# Fitting a nanobody to a helical face of VapC

The site on the bacterial ribonuclease VapC poses a problem of mixed chemistry. Its helices expose glycine, alanine and larger hydrophobic residues alongside acidic and other polar groups, so a binder has to cover nonpolar surface without burying charges that have no partner. The structures here are computed rather than measured, and every effect on binding is a prediction drawn from them.

Target sequence: MKGIFVDTAGWACLFVKTEPYHRYAAALFREQRDRGVRFVTTNYVLLELVALFMSPLKLPRAKLIDYIEAIKRAPYVDVVHVDEGLDAAGWALLKSRTDKDWSLVDAVSFVVMQERGIKEALTTDHHFEQAGFIRLLK

Starting nanobody: QLQLVESGGGLVQAGGSMRLSCAASGSITNYVMGWHRQAPGKQRELVAAIYRAFTIYDDSVKGRFTISRDNTKNTVYLQMNSLKVEDTAVYYCARLGSGGTNEGYYWGQGTQVTVSS

Structure prediction before any mutation:
Amino acid sequence: MKGIFVDTAGWACLFVKTEPYHRYAAALFREQRDRGVRFVTTNYVLLELVALFMSPLKLPRAKLIDYIEAIKRAPYVDVVHVDEGLDAAGWALLKSRTDKDWSLVDAVSFVVMQERGIKEALTTDHHFEQAGFIRLLK
Amino acid sequence: QLQLVESGGGLVQAGGSMRLSCAASGSITNYVMGWHRQAPGKQRELVAAIYRAFTIYDDSVKGRFTISRDNTKNTVYLQMNSLKVEDTAVYYCARLGSGGTNEGYYWGQGTQVTVSS
Repeated sequence: MKGIFVDTAGWACLFVKTEPYHRYAAALFREQRDRGVRFVTTNYVLLELVALFMSPLKLPRAKLIDYIEAIKRAPYVDVVHVDEGLDAAGWALLKSRTDKDWSLVDAVSFVVMQERGIKEALTTDHHFEQAGFIRLLK
Repeated sequence: QLQLVESGGGLVQAGGSMRLSCAASGSITNYVMGWHRQAPGKQRELVAAIYRAFTIYDDSVKGRFTISRDNTKNTVYLQMNSLKVEDTAVYYCARLGSGGTNEGYYWGQGTQVTVSS
């Protein structure tokens, strides 16, 4: 089954109307959802997104909560909960690529994408291209 | 406690092939399993790791070594092709943890691989 990974930047583009890619990201997301595509993210991405919403975006607390809960409840979104094994795999990847400035959140995302055969990411982050994936928000 | 037993090491000529096996006393299905090696006077270094279908290889072995696993046998393999003298080392099977030290790892006893010219 074809899927699209959504990282922190991708969620921000979807929810924050002033993001340069907002309209493109929203249209793409809607089109792919209507075609039955599964969107995949992780609870590490959601943790990072909460931090981003707090600062620098400074969203009102109630709006921040509503957005995160909307992701968690969406029937077309799979939130991968990182267990010890997946965390260890992300950490091992991070340690193996000291030449890259990937975060642990990035590394775990790459492991999930490879495990699920997901090639495309809804993101502006060039790190996904460095890892051999297709960046959709460019 | 998880026990890991390596086998398959020995003497091999440069350019040759060898397959290492690591039998685990318990399930390895949802864990990161890896092969490390330690040459005389050097630090133990990661050679390859596997988590489900996800694999990592040290640059020095890419294209020559293949890590694989059989979860029904709780066994991890390292297929080593095009062996070089610099591959000579004791090879250790491990279950890797997420910690910053080896204290969260389970280690086998090691198996010697010697590559002669």

Numbering runs sequentially along each chain and follows no antibody scheme. Each step makes replacements in the template, meaning the best binder so far, and is compared with it.

## CDR2 against the helices

Step 1 is Y51W/I56L, both in CDR2. Binder Y51 lies against target G85, L86, A89 and V111, while I56 rests on target A92 and L93. Predicted affinity after the pair is improved, and this variant becomes the template. W51 keeps the tyrosine's contacts and adds target E115, and L56 extends to target S96. Binder A53 and F54 also gain packing against target E115 and A89, respectively. The larger ring and the differently branched aliphatic chain may cover the surface more fully, though their contributions cannot be separated.

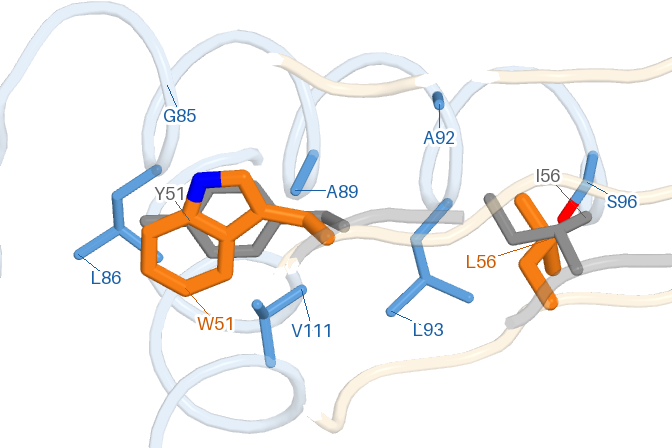
Y51W/I56L, with old side chains in gray, new ones in orange, and target residues including L86, A89, A92, L93 and S96 in blue. The close-ups each come from a single predicted structure, whose polar contacts are dashed; the description keeps to bonds found in a majority of the models.

Step 2, L56Y, replaces the leucine that meets target A92, L93 and S96. Judged against the template, the variant's predicted hold is far looser, and L56 stays. The tyrosine variant cannot be placed reliably, so its contacts are unknown. A long, rigid ring plausibly fits poorly where leucine sits close to the helix.

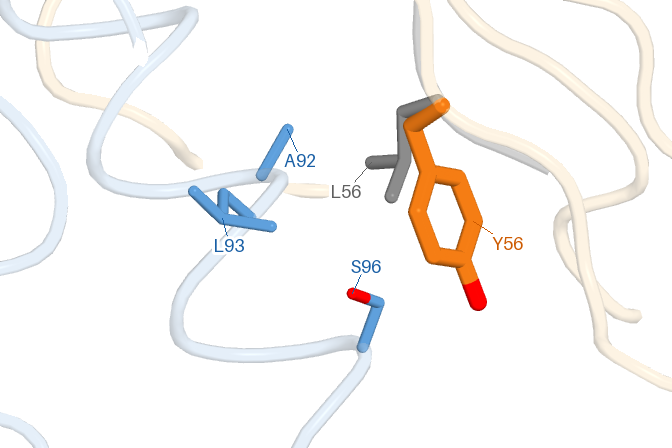
L56Y laid onto the template's pose, beside target A92, L93 and S96.

## CDR2 and the neighboring CDR3

Step 3 is L56S/G100A. Binder L56 covers target A92, L93 and S96, and G100 in CDR3 only grazes target W91 and K95. Carrying both replacements, the binder is predicted to interact much more weakly than the template, which is kept. No dependable binding geometry emerges. Serine probably gives up the leucine's nonpolar contact, although the added methyl at position 100 may share the blame.

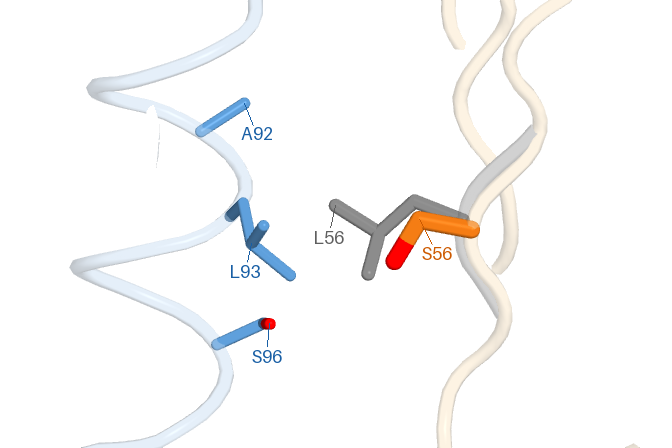
L56S superimposed on the template's pose, with target A92, L93 and S96.

Step 4 combines R52T/T55S/S98D. In CDR2, R52 leans on target E115 and T55 makes a backbone hydrogen bond to target Q114. In CDR3, S98 touches target D87 and A88. Computed affinity is sharply reduced, so none is kept. The variant's placement is uncertain. An aspartate beside target D87 could be repelled, but the shorter side chain at 52 and the lost methyl at 55 are also possible causes.

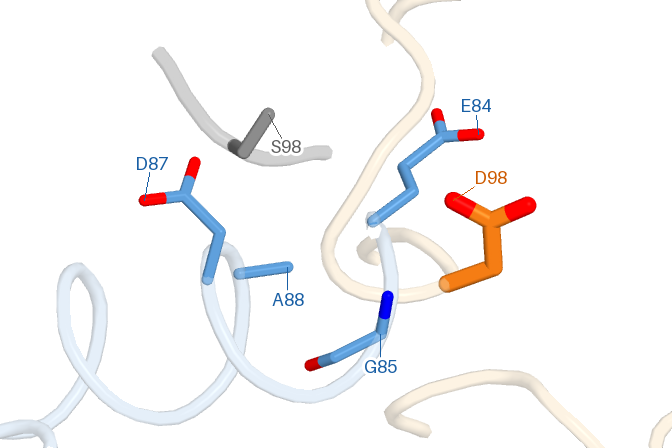
S98D overlaid on the template's pose, near target E84, G85, D87 and A88.

## The aromatic residues of CDR2

Step 5, F54Q, changes a ring that contacts target A89, L93, V111 and Q114. The modeled grip is far looser than the template's, and F54 remains. The model gives no trustworthy contacts for the glutamine. Because this replacement stands alone, the loss belongs to position 54, where a polar amide is likely a poor substitute for a ring on mostly hydrophobic surface.

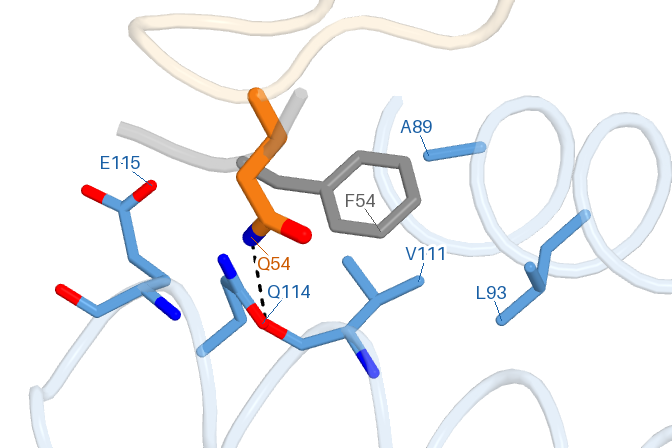
F54Q among target A89, L93, V111, Q114 and E115.

Step 6 is W51Q, at the tryptophan spanning target G85, L86, A89, V111 and E115. With glutamine here, the binder's expected interaction is much weaker, and the template is unchanged. No clear docking arrangement results. Target glycine and alanine leave a low stretch of helix that a broad ring can lie against, and a flexible amide presumably covers it less well.

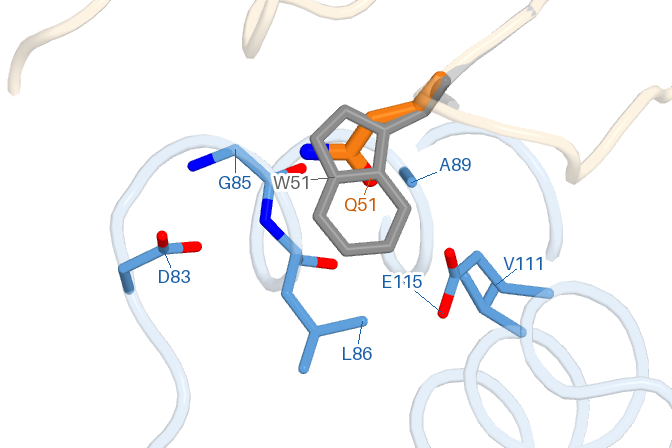
W51Q placed on the template's pose, with target D83, G85, L86, A89, V111 and E115.

## CDR3 and the surrounding contacts

Step 7 makes G100N/Y105V in CDR3. Binder G100 brushes target W91 and K95, and Y105 has only marginal contact with that same lysine. Predicted affinity after the pair is reduced, and both are set aside. The binder adopts a different pose, with N100 just reaching target E48 and V105 lacking a consistent partner. The light original contacts do little to explain this, though losing glycine's flexibility or tyrosine's bulk might reshape the loop.

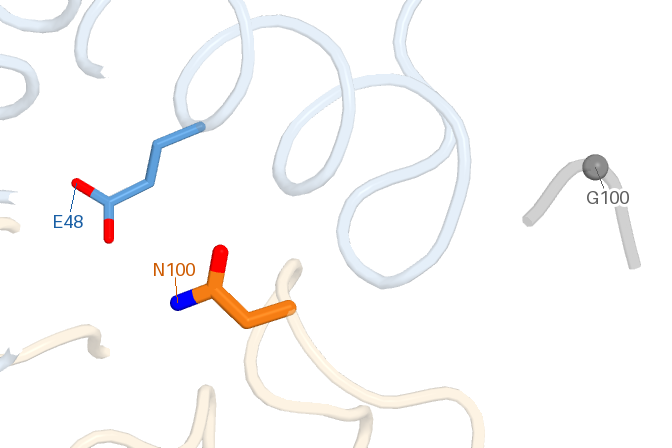
G100N near target E48, with the old binder laid onto the new pose.

Step 8 is L56Y/G97N. Binder L56 sits on target A92, L93 and S96, while G97 in CDR3 skims target A88. Against the template, the computed hold is looser, so neither replacement carries forward. The complex is too uncertain to read contacts from. The result agrees with a poor fit for tyrosine at 56, as in step 2, and leaves the role of N97 unclear.

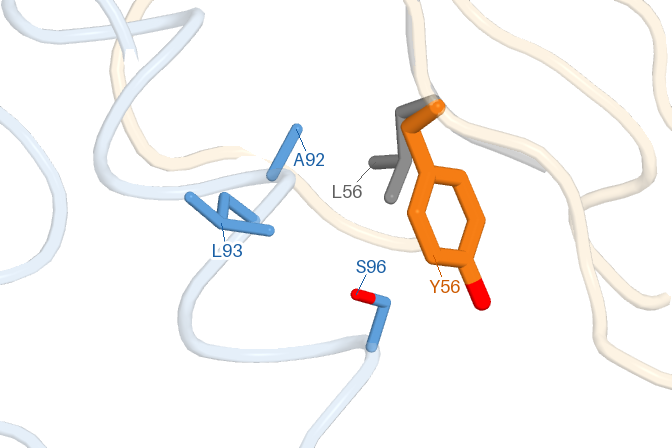
L56Y mapped onto the template's pose, next to target A92, L93 and S96.

## CDR1 and its partner loops

Step 9 pairs V32A in CDR1 with S98Y in CDR3. Binder V32 touches target A88 and A89, and S98 touches target D87 and A88. Carrying V32A/S98Y, the binder forms a far stronger predicted interaction and becomes the template. A32 retains both alanine contacts and adds target G85, whereas Y98 makes no persistent contact. Elsewhere, binder Y31 now rests against target E84, and binder R95 forms a salt bridge with that glutamate. The smaller residue at 32 may let the helix approach more closely, but this step does not isolate it.

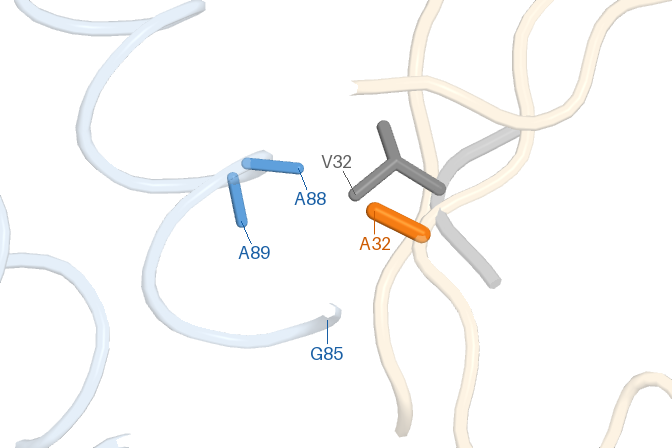
V32A facing target G85, A88 and A89.

Step 10 is Y31F/R52G/L56E. Binder Y31 contacts target E84, R52 contacts target E115, and L56 covers target A92, L93 and S96. Modeled affinity falls steeply, and the template stands. The variant has no well-defined position on the target. Glutamate would put a charge on a largely nonpolar patch, and glycine would remove a positive side chain near an acid. Either could matter, as could the lost hydroxyl at 31.

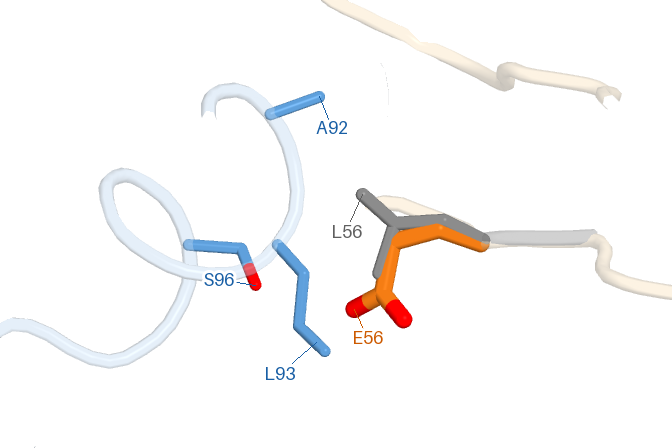
L56E set onto the template's pose, against target A92, L93 and S96.

## Around target E115 and W91

Step 11, R52L/F54L, alters two CDR2 residues. R52 lies along target E115, and F54 now meets target A89, V111 and Q114. The variant's predicted hold is much looser than the template's, and it is dropped. Neither leucine can be located with confidence. Hydrophobicity alone seems insufficient here, since the pair removes both a charge complementary to the target and a flat aromatic surface.

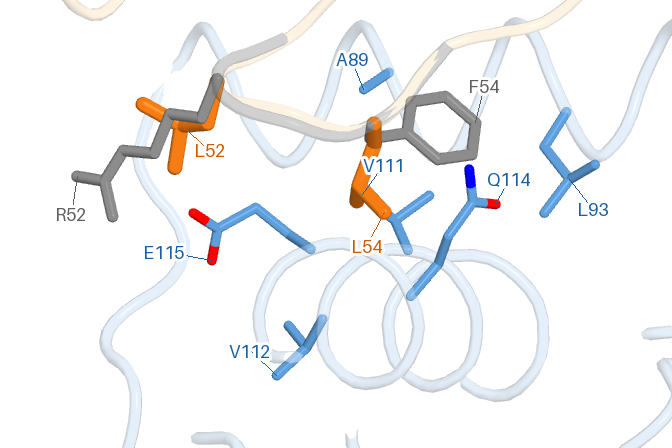
R52L/F54L laid over the template's pose, with target residues including A89, V111, Q114 and E115.

Step 12 is W51Y/R52K/G100P. Binder W51 covers target G85, L86, A89, V111 and E115, R52 also touches target E115, and G100 has no stable contact in this template. With these replacements, the computed interaction is stronger, and all three enter the template. Y51 loses the contacts with target V111 and E115, keeps the others and hydrogen bonds to target D83. K52 preserves the contact with target E115, and P100 settles against target W91. The new hydrogen bond and a stiffer, better-packed CDR3 are both plausible contributors. Tyrosine's return also cautions against crediting step 1 to tryptophan.

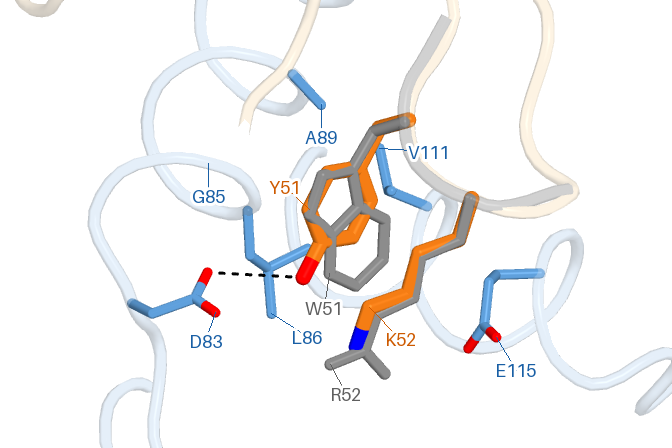
W51Y/R52K with target D83, G85, L86, A89, V111 and E115.

Step 13 makes F54R/P100A. Binder F54 lies on target A89, V111 and Q114, and P100 on target W91. Expected affinity is greatly reduced, so both template residues stay. The modeled arrangement is unreliable. Arginine may be costly to bury at 54 even with target E115 nearby, in keeping with the glutamine result, and losing the proline could add to the cost.

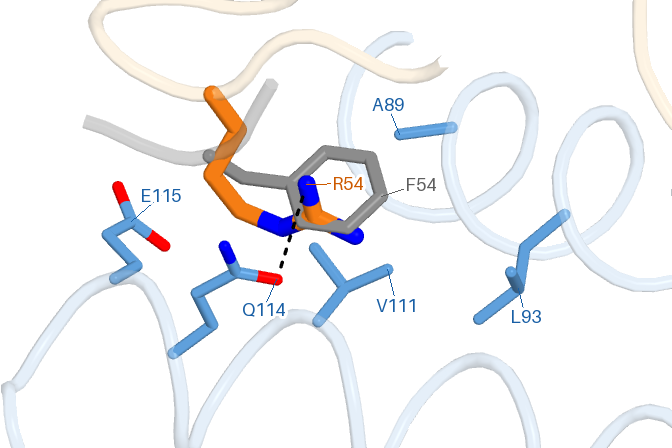
F54R surrounded by target A89, L93, V111, Q114 and E115.

## Along the helix from target E84 to S96

Step 14, Y98S, restores the starting residue in CDR3, where the tyrosine only lightly touches target D87 and W91. Judged against the template, the predicted hold is firmer, and this variant takes its place. S98 forms a hydrogen bond to target D87. A short side chain appears to position its hydroxyl better for this carboxylate. The result also suggests that V32A drove the gain in step 9, although the surrounding sequence has since changed.

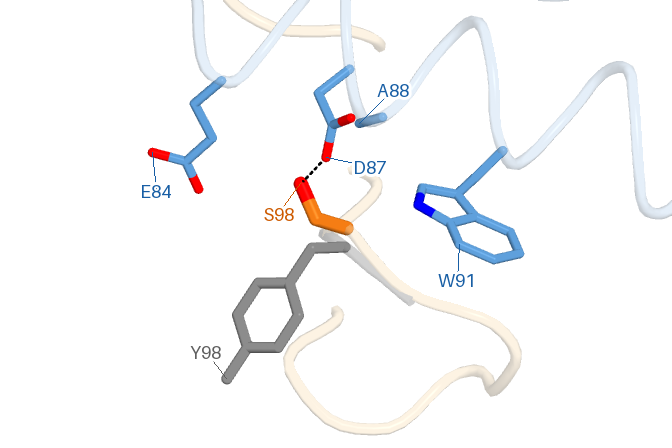
Y98S beside target E84, D87, A88 and W91.

Step 15 is Y51N/L56R/S98T. Binder Y51 hydrogen bonds to target D83 and covers target G85, L86 and A89. L56 meets target A92, L93 and S96, and S98 bonds to target D87. The resulting interaction is predicted to be far weaker, and the template is retained. No credible pose is available. Losing the ring at 51 and the leucine at 56 echoes earlier losses, so the result says little about threonine at 98.

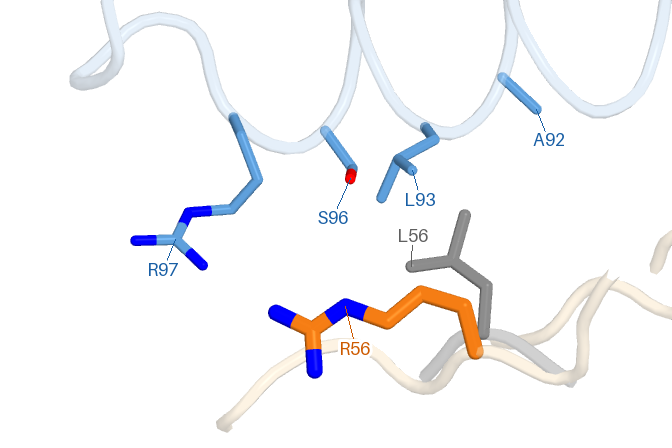
L56R aligned onto the template's pose, near target A92, L93, S96 and R97.

Step 16, Y31N, changes a CDR1 tyrosine that now only grazes target E84 and G85. Predicted affinity is essentially unchanged, and the template keeps Y31. N31 makes a faint contact with target G85. This position probably lies at the rim of the interface, where the ring contributes little.

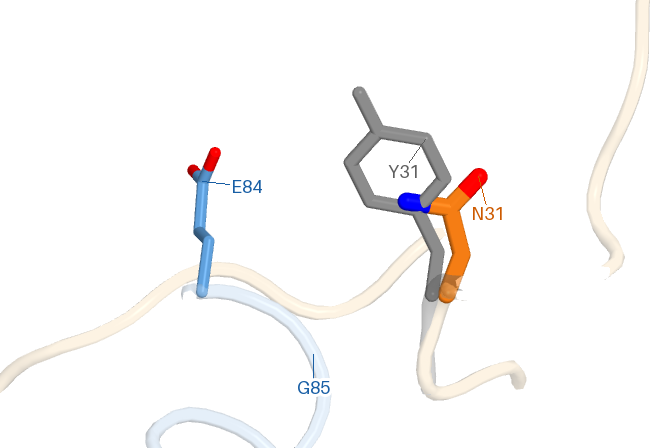
Y31N next to target E84 and G85.

Step 17 is A32Y/P100Y. Binder A32 sits against target A88 and A89, and P100 against target W91. Compared with the template, the modeled hold is far looser, and neither replacement is kept. The tyrosines' contacts cannot be established. A large ring at 32 would likely crowd the helix, consistent with alanine's apparent advantage over valine, but the change at 100 may also contribute.

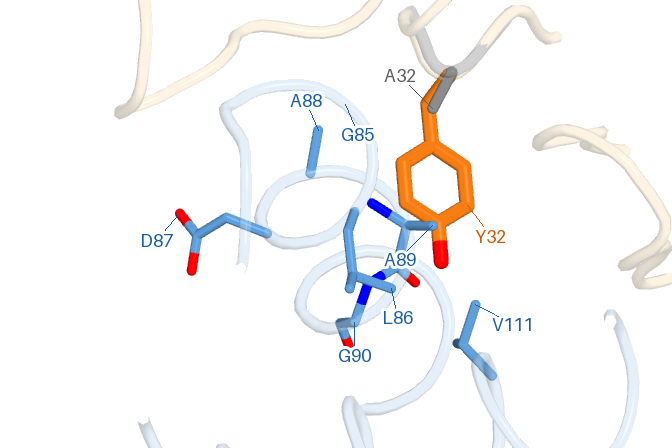
A32Y transferred onto the template's pose, with target G85 through G90 and V111.

## The whole interface

The best design overall is the template from step 14. It differs from the start by V32A/R52K/I56L/G100P, its predicted binding is far better, and its interface is modeled with confidence.

Final nanobody: QLQLVESGGGLVQAGGSMRLSCAASGSITNYAMGWHRQAPGKQRELVAAIYKAFTLYDDSVKGRFTISRDNTKNTVYLQMNSLKVEDTAVYYCARLGSGPTNEGYYWGQGTQVTVSS

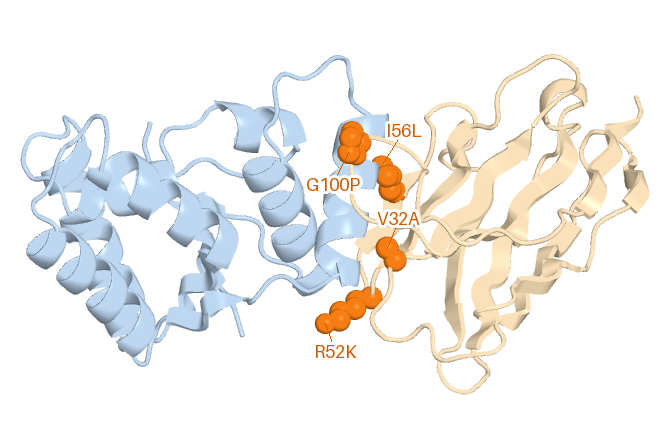
The final complex, with the target in pale blue, the binder in pale orange, and side chains that differ from the start as orange spheres.

The predictions favor an interface built around CDR2. Binder position 51 suits an aromatic ring over target G85, L86 and A89, with tyrosine adding a hydrogen bond to target D83. Position 54 favors phenylalanine against target A89, V111 and Q114, and position 56 favors leucine against target A92, L93 and S96. All the better designs keep lysine or arginine at 52 beside target E115, although that position is never changed alone. Binder A53 also touches target E115, and T55 makes a backbone hydrogen bond to target Q114.

Around this core, the models prefer compact side chains: alanine at 32 against target A88 and A89, serine at 98 bonded to target D87, and proline at 100 against target W91. Of these, only the serine is supported by a single replacement. Binder T101 (through a backbone bond), N102 and Y105 hydrogen bond to target K95, while position 31 tolerates either tyrosine or asparagine.

The predictions argue most directly against a polar replacement for F54 or the ring at 51, and against tyrosine at 56. With less certainty, because the evidence comes from combined replacements, they also disfavor small polar or charged residues at 56, bulk at 32, and an acidic residue at 98 facing target D87.